The target is an anti-sigma regulatory factor (Ser/Thr protein kinase) from Nocardiopsaceae, possibly a single domain of it: MPAAPSPSAFSPVRWEPRIYPGSLDQASRVRTDVRRDLAAFPDSVAADVALAASELFANAVEYTASSGENGEAVRALRLSAPDRLRLEVTDGGFTEARPAIPALTGTDWFTAERHRGLLMVSAIALDWGYFPVYEHPSLNLGLVVWAEFGLDPAQVPSGLDRFIHTR

The starting binder is an antibody Fv: VH: EVQLVESGGGLVQPGRSLRLSCTTSGFEFSLYYMSWFRQAPGKGLEWVGFIRTKKRGGTAEYAAFVKGRFTISRDDSRSIAYLQMTSLKPEDTAVYYCSRINPYYYPLPYWGQGTLVTVSS VL: DILMTQTPLSLSVTPGQPASISCKSSQSIVDYDGFPLLYWYLQKPGQSPQLLIYEASNLASGVPERFSGSGSGTDFTLKIRRVEAEDVGVYYCMQDSGGRYTFGQGTKVEIK

Predicted structure:
């Protein structure tokens, strides 16, 4: 489980989770939507989060149950601390596969291509991890892969609502 | 913009049937659950039931008072949710609302304007 | 099923004075982060319900800062610091369990 937010005065900002059909042709839309959602944030942070989101999305589609008929993947964003943006991508459920960063050498890259998105995310995020999510004990909603990105609190847009609905 | 429009209400005699429609636009309907609520005149809000997406089995759940008399269905190709009501009773008189449910975060910020069903002899 | 009990059921308030509404649930329900799945709605006369507060204490988009929510477990409170004429209506708490929603009875707020 990710660490709970501090009980101090900070209230997280949350964007409504965006749900995408589980096909690779959605990856550019995932990136564009992150750029839209973070348009008022520093461009370098928005670019990093957009890249990570599209990579985690593509990984969910290619290597989990998200790509099947009626498949989906979900992207969530939150400002979890004054200096932290948190990205979450949920793979749409029903898989026990776990993300990992392989120890890659030489020809191993030919067989590990499916893990390259996580390697990229680990290089640009402050931290990453994963956990399962359930709607009910009997209905698995998926495996969440999360990444956190640092930012200067002074560069956070003023006047953000605590919950930001999708347009 | 997200829009939800309920229709199909009207005056109906006890024991009869009526189908309500929730016509939606501004979002990918097939990715969202759909829920029905009602409010009898001068009374509080009451949940009626919801229907899951096709991915989640397309199944519906209902409040206890429904007792098999109502059926929620969806037509993803037309972006419409339905509430089929049968064996109507005077206590079913209410304004009926639909709302969409994000399966991954359940606040209900989007509600339709409602459609009035009056069950009276 | 969950039972939600609001008190008071009716409240008459002098403009500019505070108001407080209590909501008790028969069951504590939290999301995977541990936040309460407890929401507050306002239904103004002749309108559809509008979301005011989610997760017990977070203001929804566009809701004035005079509104606040608090509580945990089974006991929750909505407060309006300075009631205005536009705040008239019926306030509902609601709890969610996997798409099954339960509302409190509602609290009608009127201006004296």
């Amino acid at each position: 489980m990710p660490a709970a937010p501090s009980p101090s005065a900070f209230s997280p900002v949350r964007w409504e989770p965006r749900i995408y059909p589980g096909s690779l042709d959605q990856a550019s839309r995932v990136r564009t939507d992150v750029r839209r959602d973070l348009a008022a944030f520093p461009d370098s942070v928005a670019a990093d989060v957009a890249l990570a989101a599209s990579e985690l999305f593509a990984n969910a589609v290619e290597y989990t149950a998200s790509s099947g008929e009626n498949g989906e993947a979900v992207r969530a964003l939150r400002l979890s601390a004054p200096d932290r943006l948190r990205l979450e991508v949920t793979d749409g459920g029903f898989t026990e596969a776990r993300p990992a960063i392989p120890a890659l050498t030489g020809t191993d890259w030919f067989t590990a291509e499916r893990h390259r998105g996580l390697l990229m995310v680990s290089a640009i995020a402050l931290d990453w991890g994963y956990f399962p999510v359930y709607e009910h004990p009997s209905l698995n909603l998926g495996l969440v892969v999360w990444a956190e990105f640092g930012l200067d609190p002074a560069q956070v847009p003023s006047g953000l609502d605590r919950f930001i609905h999708t347009r | 913009e997200v829009q939800l429009v309920e229709s199909g209400g009207g005056l109906v005699q006890p024991g009869r049937s009526l189908r309500l429609s929730c016509t939606t636009s501004g979002f990918e309907f097939s990715l969202y659950y759909m829920s029905w609520f009602r409010q009898a005149p001068g009374k509080g809000l009451e949940w009626v039931g919801f229907i899951r997406t096709k991915k989640r089995g397309g199944t519906a759940e209902y409040a206890a008072f429904v007792k098999g008399r109502f059926t929620i269905s969806r037509d993803d190709s037309r972006s419409i949710a339905y509430l089929q009501m049968t064996s109507l009773k005077p206590e079913d008189t209410a304004v009926y609302y639909c709302s969409r449910i994000n399966p991954y975060y359940y606040p209900l910020p989007y509600w339709g304007q409602g459609t009035l069903v009056t069950v009276s002899s | 099923d969950i039972l939600m009990t609001q008190t008071p059921l009716s409240l008459s308030v002098t403009p500019g004075q505070p108001a407080s509404i209590s909501c008790k649930s028969s069951q504590s329900i939290v999301d995977y982060d541990g936040f309460p799945l407890l929401y507050w709605y306002l239904q103004k006369p002749g309108q559809s319900p509008q979301l005011l507060i989610y997760e017990a204490s977070n203001l929804a988009s566009g809701v004035p800062e005079r509104f606040s929510g608090s509580g945990s477990g089974t006991d929750f409170t909505l407060k309006i610091r300075r009631v205005e004429a536009e705040d008239v209506g019926v306030y509902y708490c609601m709890q969610d369990s996997g798409g099954r929603y339960t509302f409190g009875q509602g609290t009608k707020v009127e201006i004296k």

The site spans target strands bearing Arg14, Ile19, Glu72, Arg78, Glu88 and Glu135, and loop segments around Pro17, Gly92 and Phe163. Binder residues are marked HC (heavy chain) or LC (light chain) and numbered sequentially along each chain; unmarked residues are the target's. All structures and binding changes here come from computation, not from experiment. Each trial is compared with the reference, the best design up to that point.

Trial 1 makes HC P107I in CDR-H3, where the proline has no steady contact with the target. The edit is predicted to strengthen binding and enters the reference. The isoleucine packs against Phe163, while HC Arg52 gains a salt bridge to Glu135 and HC Arg56 a hydrogen bond to the Asn140 backbone. Added hydrophobic contact probably helps, and the loop may also settle differently without proline.

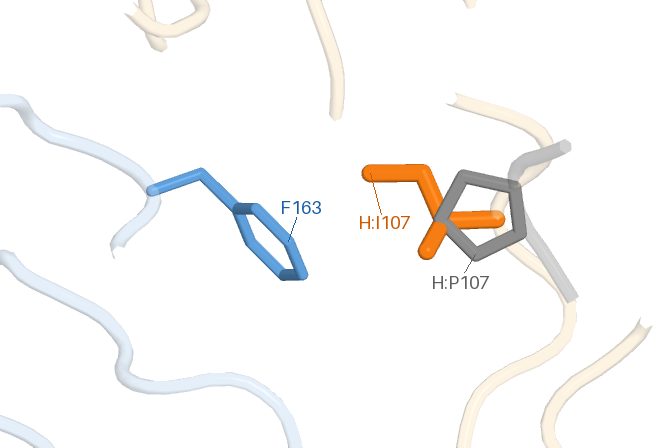
HC P107I beside Phe163, with the old side chain gray, the new one orange and target residues blue. Only one of the repeated predictions is pictured each time, with dashes for its possible hydrogen bonds; the discussion ignores those that don't recur across predictions.

Trial 2 brings LC Y32E to CDR-L1. The tyrosine hydrogen-bonds to Glu88 and lies against Phe131 and Val133. The calculation strongly disfavors the edit, and no reliable pose emerges. Glutamate would likely give up the ring's packing and put a negative charge beside Glu88.

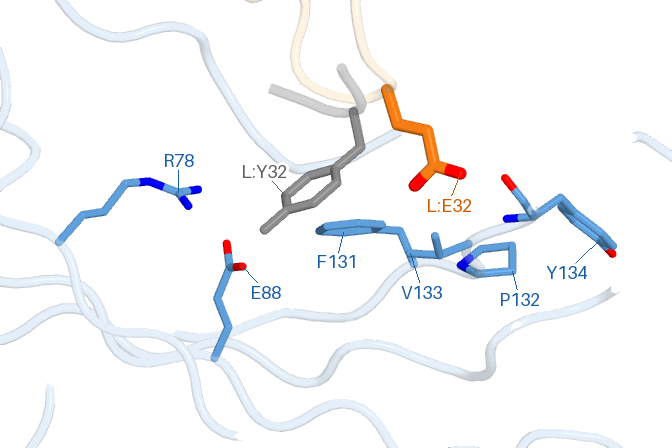
LC Y32E, laid onto the earlier design's pose, near Glu88, Phe131 and Val133.

Trial 3 moves one position along with LC D33Q. The aspartate forms a salt bridge with Arg78 but also sits close to Glu88. The change is computed to be favorable and is carried forward. Glutamine holds Arg78 through a hydrogen bond, so the benefit plausibly comes from keeping a polar contact while removing repulsion from Glu88.

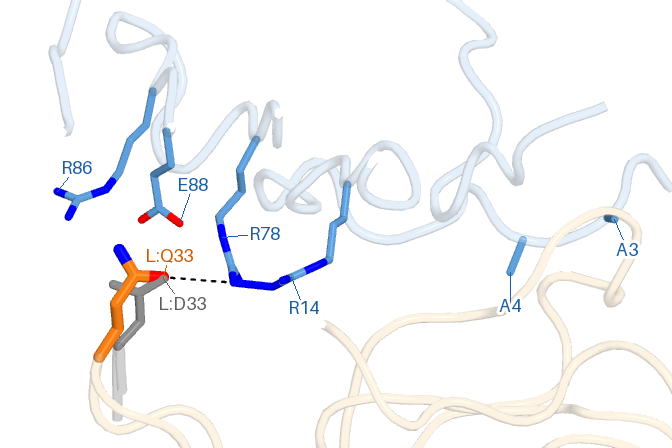
LC D33Q with Arg78, Arg86 and Glu88.

Trial 4 combines HC Y32W in CDR-H1 with HC P103Y in CDR-H3. Both original residues rest on Ile19. The pair is predicted to weaken binding greatly and is dropped. The variant has no dependable pose; two larger side chains may crowd Ile19, but neither edit can be singled out.

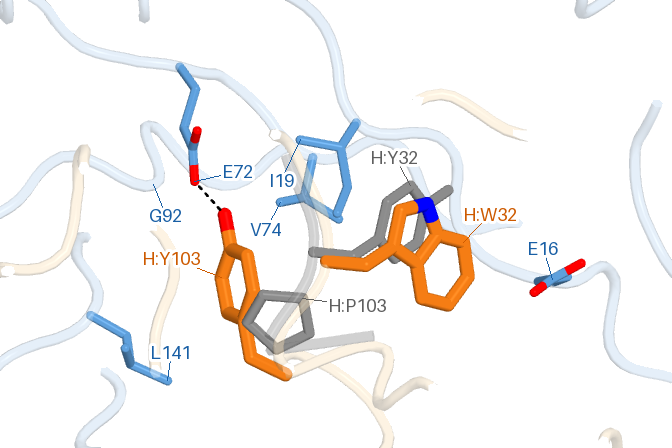
HC Y32W and HC P103Y around Glu16, Ile19 and Glu72.

Trial 5 pairs HC Y104F in CDR-H3 with LC L59E in CDR-L2. The tyrosine packs against Pro17, Ile19, Glu72 and Val74 and hydrogen-bonds to Glu72; the leucine leans on Arg162. Together the edits are computed to be highly unfavorable. The phenylalanine touches Ile19, Val74 and Leu141 but cannot bond to Glu72. The glutamate forms a salt bridge with Arg162, yet LC Glu65 loses its own, so the new pairing may only replace an existing one. Hydrogen bonds from HC Asn102 to Glu16 and from LC Ser61 to the Phe163 backbone also disappear.

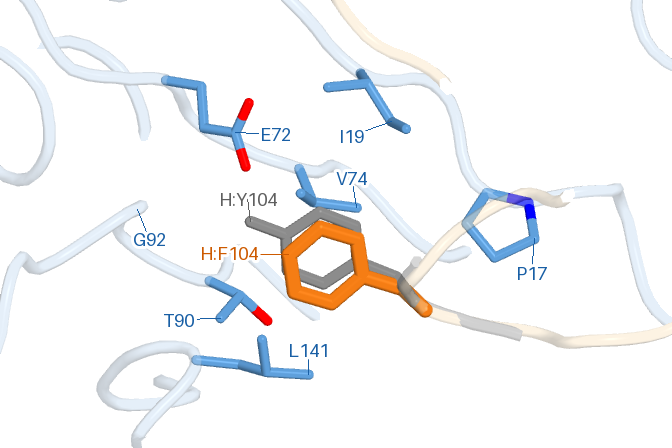
HC Y104F among Pro17, Ile19, Glu72, Val74 and Leu141.

Trial 6 tests HC K55R in CDR-H2, where the lysine only grazes Gly71, Glu72 and Thr95. Predicted binding is essentially unchanged, and the lysine stays. Arginine hydrogen-bonds to the Gly71 backbone and packs against Gly71 and Glu72, but either long, positive side chain seems to serve here.

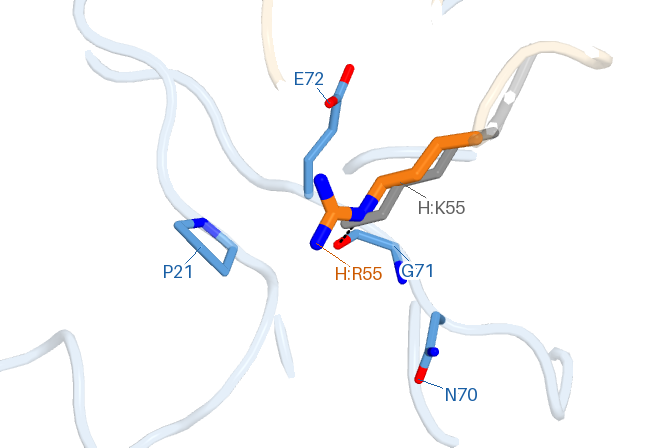
HC K55R near Asn70, Gly71 and Glu72.

Trial 7 makes HC Y104F alone, removing the hydroxyl that bonds to Glu72 from the ring that lies against Pro17, Ile19 and Val74. This is predicted to diminish binding. The ring keeps those hydrophobic neighbors and adds Thr90 and Leu141, while HC Asn102 again loses Glu16. Packing apparently cannot replace the hydroxyl. The drop is smaller than in trial 5, suggesting that LC L59E added a cost there.

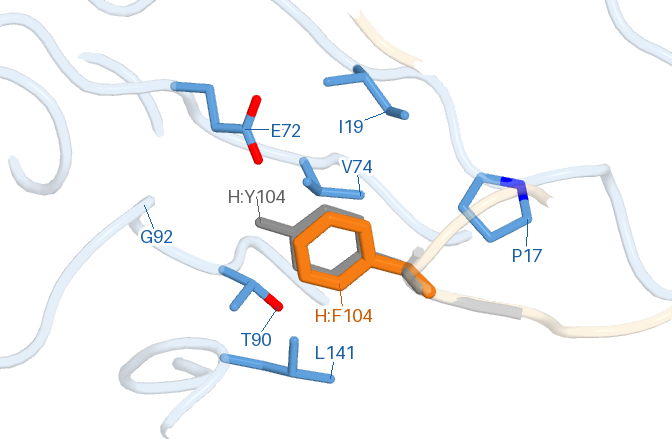
HC Y104F on its own, with Glu72, Val74, Thr90 and Leu141.

In trial 8, HC Y105W enlarges a CDR-H3 ring that contacts Arg14, Pro17 and Phe163. The calculation is indifferent, so the reference stands. Tryptophan extends the packing to Trp15 and Glu16, and HC Pro109 reaches Phe163, but LC Ser61 loses its bond to the Phe163 backbone. More aromatic surface here seems to bring no net benefit.

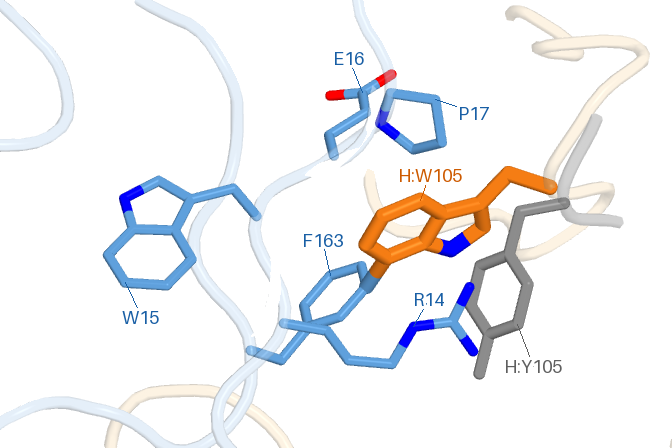
HC Y105W alongside Arg14, Trp15, Glu16, Pro17 and Phe163.

Trial 9 applies HC F50I to a CDR-H2 residue that just brushes Glu135. The edit is disfavored by the calculation. Isoleucine makes no lasting target contact, and the same HC Asn102 and LC Ser61 hydrogen bonds vanish, although HC Arg56 gains one to the Gly92 backbone. The site's own contacts explain little; the phenylalanine may support the surrounding loops.

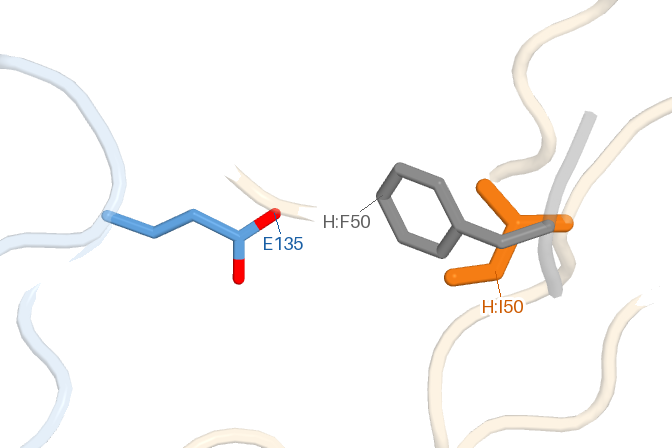
HC F50I and Glu135.

Trial 10 is HC Y110I, at the end of CDR-H3, where the tyrosine packs against His165 and hydrogen-bonds to it. Binding is predicted to weaken. Isoleucine loses touch with the target, and LC Leu59 and LC Ser61 lose contacts with Arg162 and Phe163. The tyrosine's reach and hydroxyl probably help hold this end of the target in place.

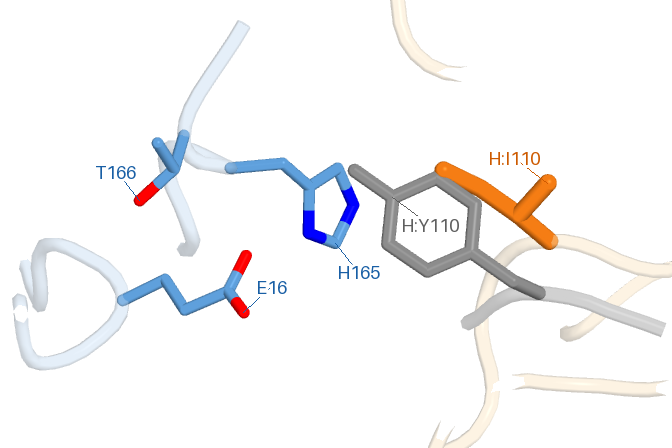
HC Y110I near Glu16, His165 and Thr166.

Trial 11 joins HC Y105D to LC A60F in CDR-L2. The tyrosine lies against Arg14, Pro17 and Phe163, whereas the alanine has no consistent target contact. The pair is predicted to boost binding greatly, and both edits enter the reference. The aspartate forms a salt bridge with Arg14 and still touches Pro17, while the phenylalanine packs against Phe163 and His165. These gains appear to outweigh the lost contacts of HC Pro103 with Ile19 and LC Gln33 with Arg78. The edits may be complementary, one ring taking over Phe163 as the other leaves, but their separate shares are unknown.

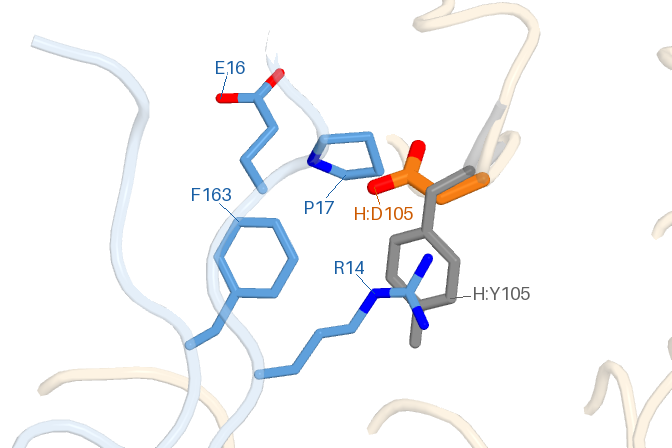
HC Y105D with Arg14, Glu16, Pro17 and Phe163.

Trial 12 introduces LC S97L in CDR-L3, at a serine with no regular target contact. Computed binding stays about level, and the edit is not kept. Leucine does not engage the target either, and the gains and losses elsewhere, including shifts at LC Tyr32 and LC Gln33, seem to cancel.

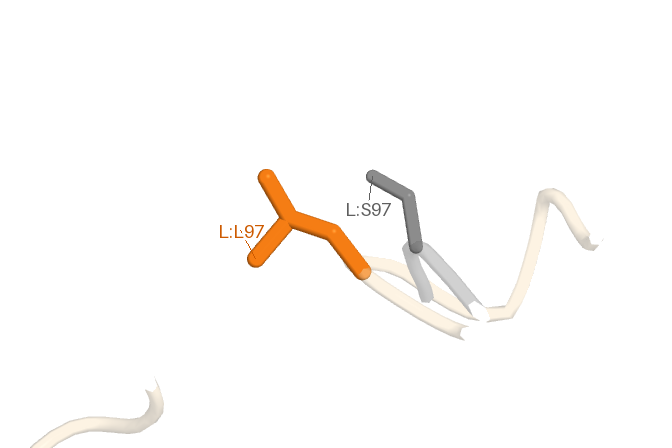
LC S97L, with no target residue close enough to be drawn.

Trial 13 tries HC Y104M. In the current reference, the tyrosine bonds to Glu72 and nestles among Pro17, Ile19, Val74 and Leu141. The substitution is computed to be very unfavorable. Methionine touches Pro17, Val74 and Thr90 but misses Ile19, Glu72 and Leu141. HC Arg56 also loses Leu141, and HC Tyr33 its bond to Glu135. With the phenylalanine result, this suggests that both ring and hydroxyl matter.

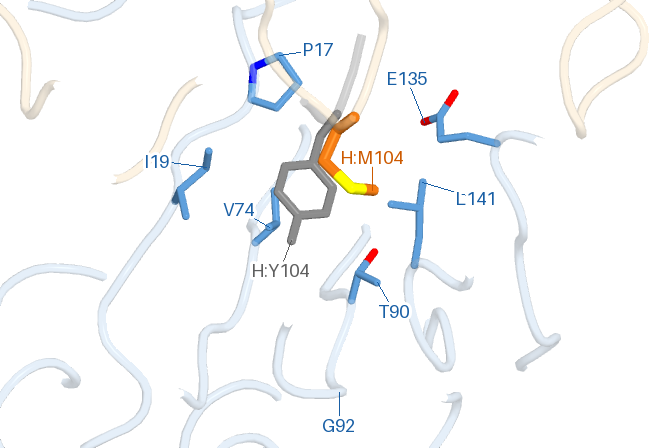
HC Y104M among Pro17, Ile19, Val74, Thr90 and Leu141.

Trial 14 makes LC L59P, replacing the leucine that rests on Arg162. The predicted effect is neutral, and leucine remains. Proline packs against Arg162 too, which may be all this position needs. LC Glu65 loses its salt bridge to Arg162 without evident cost, so that loss alone is unlikely to explain trial 5.

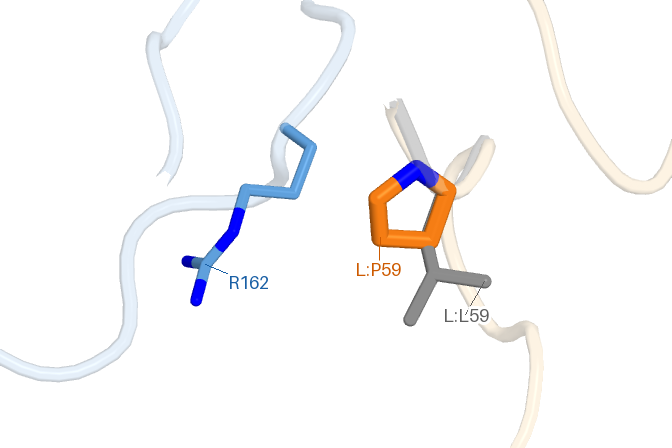
LC L59P beside Arg162.

Trial 15 couples HC D105Q with LC S61L in CDR-L2. The aspartate pairs with Arg14 and touches Pro17; the serine sits against Asp161. The combination is predicted to diminish binding sharply. Glutamine packs against Arg14, Pro17 and Phe163 without a salt bridge, and leucine contacts Asp161 and His165. Meanwhile HC Tyr110 stops packing on His165 and LC Glu55 loses its salt bridge with Arg78. The missing charge, crowding by leucine, or both could be responsible.

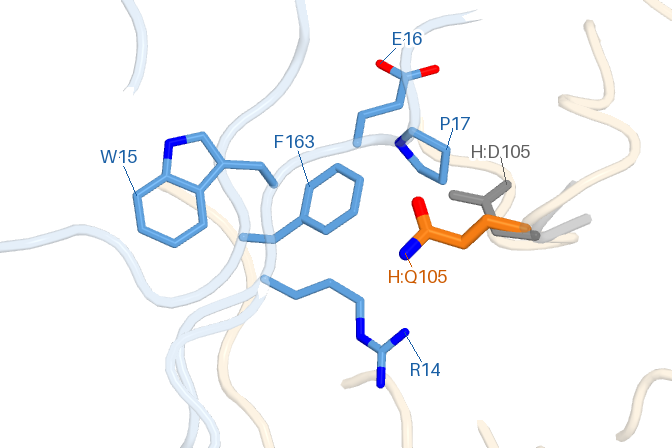
HC D105Q near Arg14, Pro17 and Phe163.

Trial 16 makes HC Y33N in CDR-H1 and HC N102W in CDR-H3. The tyrosine packs against Glu135 and hydrogen-bonds to it, and the asparagine bonds to Glu16 and the Pro17 backbone. The calculation heavily disfavors the pair. The new asparagine has no stable target contact, the tryptophan merely lies against Glu16, and HC Lys55 and HC Arg56 lose backbone bonds to Gly71 and Asn140. Lost hydrogen bonding is the likely cause, though the two edits cannot be separated.

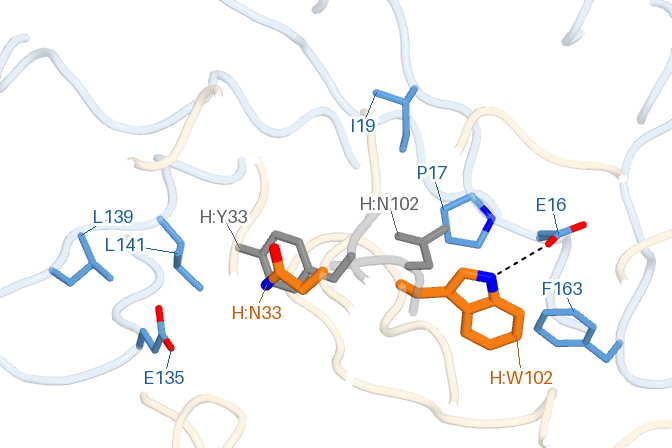
HC Y33N and HC N102W with Glu16, Pro17 and Glu135.

The best design overall is the one from trial 11, carrying HC P107I, HC Y105D, LC D33Q and LC A60F: VH: EVQLVESGGGLVQPGRSLRLSCTTSGFEFSLYYMSWFRQAPGKGLEWVGFIRTKKRGGTAEYAAFVKGRFTISRDDSRSIAYLQMTSLKPEDTAVYYCSRINPYDYILPYWGQGTLVTVSS VL: DILMTQTPLSLSVTPGQPASISCKSSQSIVDYQGFPLLYWYLQKPGQSPQLLIYEASNLFSGVPERFSGSGSGTDFTLKIRRVEAEDVGVYYCMQDSGGRYTFGQGTKVEIK

It is predicted to bind far more strongly than the starting Fv, with a confidently modelled interface. Some partners have shifted: HC Ile107 now packs against Arg14, and LC Gln33 hydrogen-bonds to Glu88.

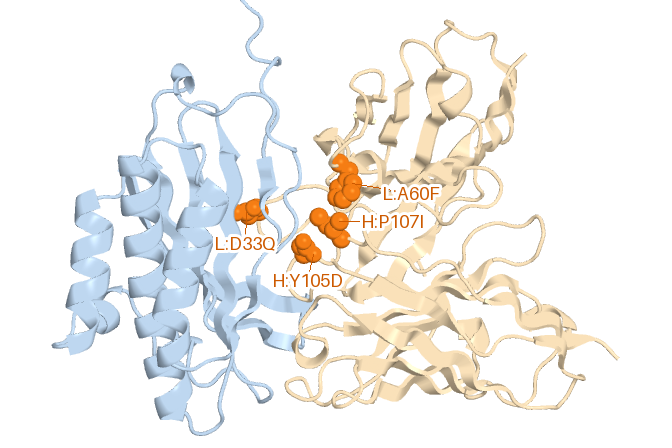
The final complex, with the target pale blue, the binder pale orange and side chains that differ from the start as orange spheres.

Against this target, the predictions favor tyrosines that both pack and hydrogen-bond: HC 104 at the Pro17, Ile19 and Val74 patch with its hydroxyl on Glu72, LC 32 at Glu88, Phe131 and Val133, and HC 110 at His165. They also favor isoleucine at HC 107, phenylalanine at HC 50, and a neutral amide at LC 33 between Arg78 and Glu88. Aspartate at HC 105 facing Arg14 and phenylalanine at LC 60 against Phe163 and His165 are supported as a pair. Positive CDR-H2 side chains meet Glu72 and Glu135 in the final model, and HC Tyr33 and HC Asn102 look worth keeping for their bonds to Glu135 and Glu16.

The calculations argue against negative charge beside Glu88, trimming the anchoring tyrosines, and enlarging both HC 32 and HC 103 over Ile19. The swaps tried alone at HC 55, LC 59 and LC 97 are tolerated but offer no predicted gain.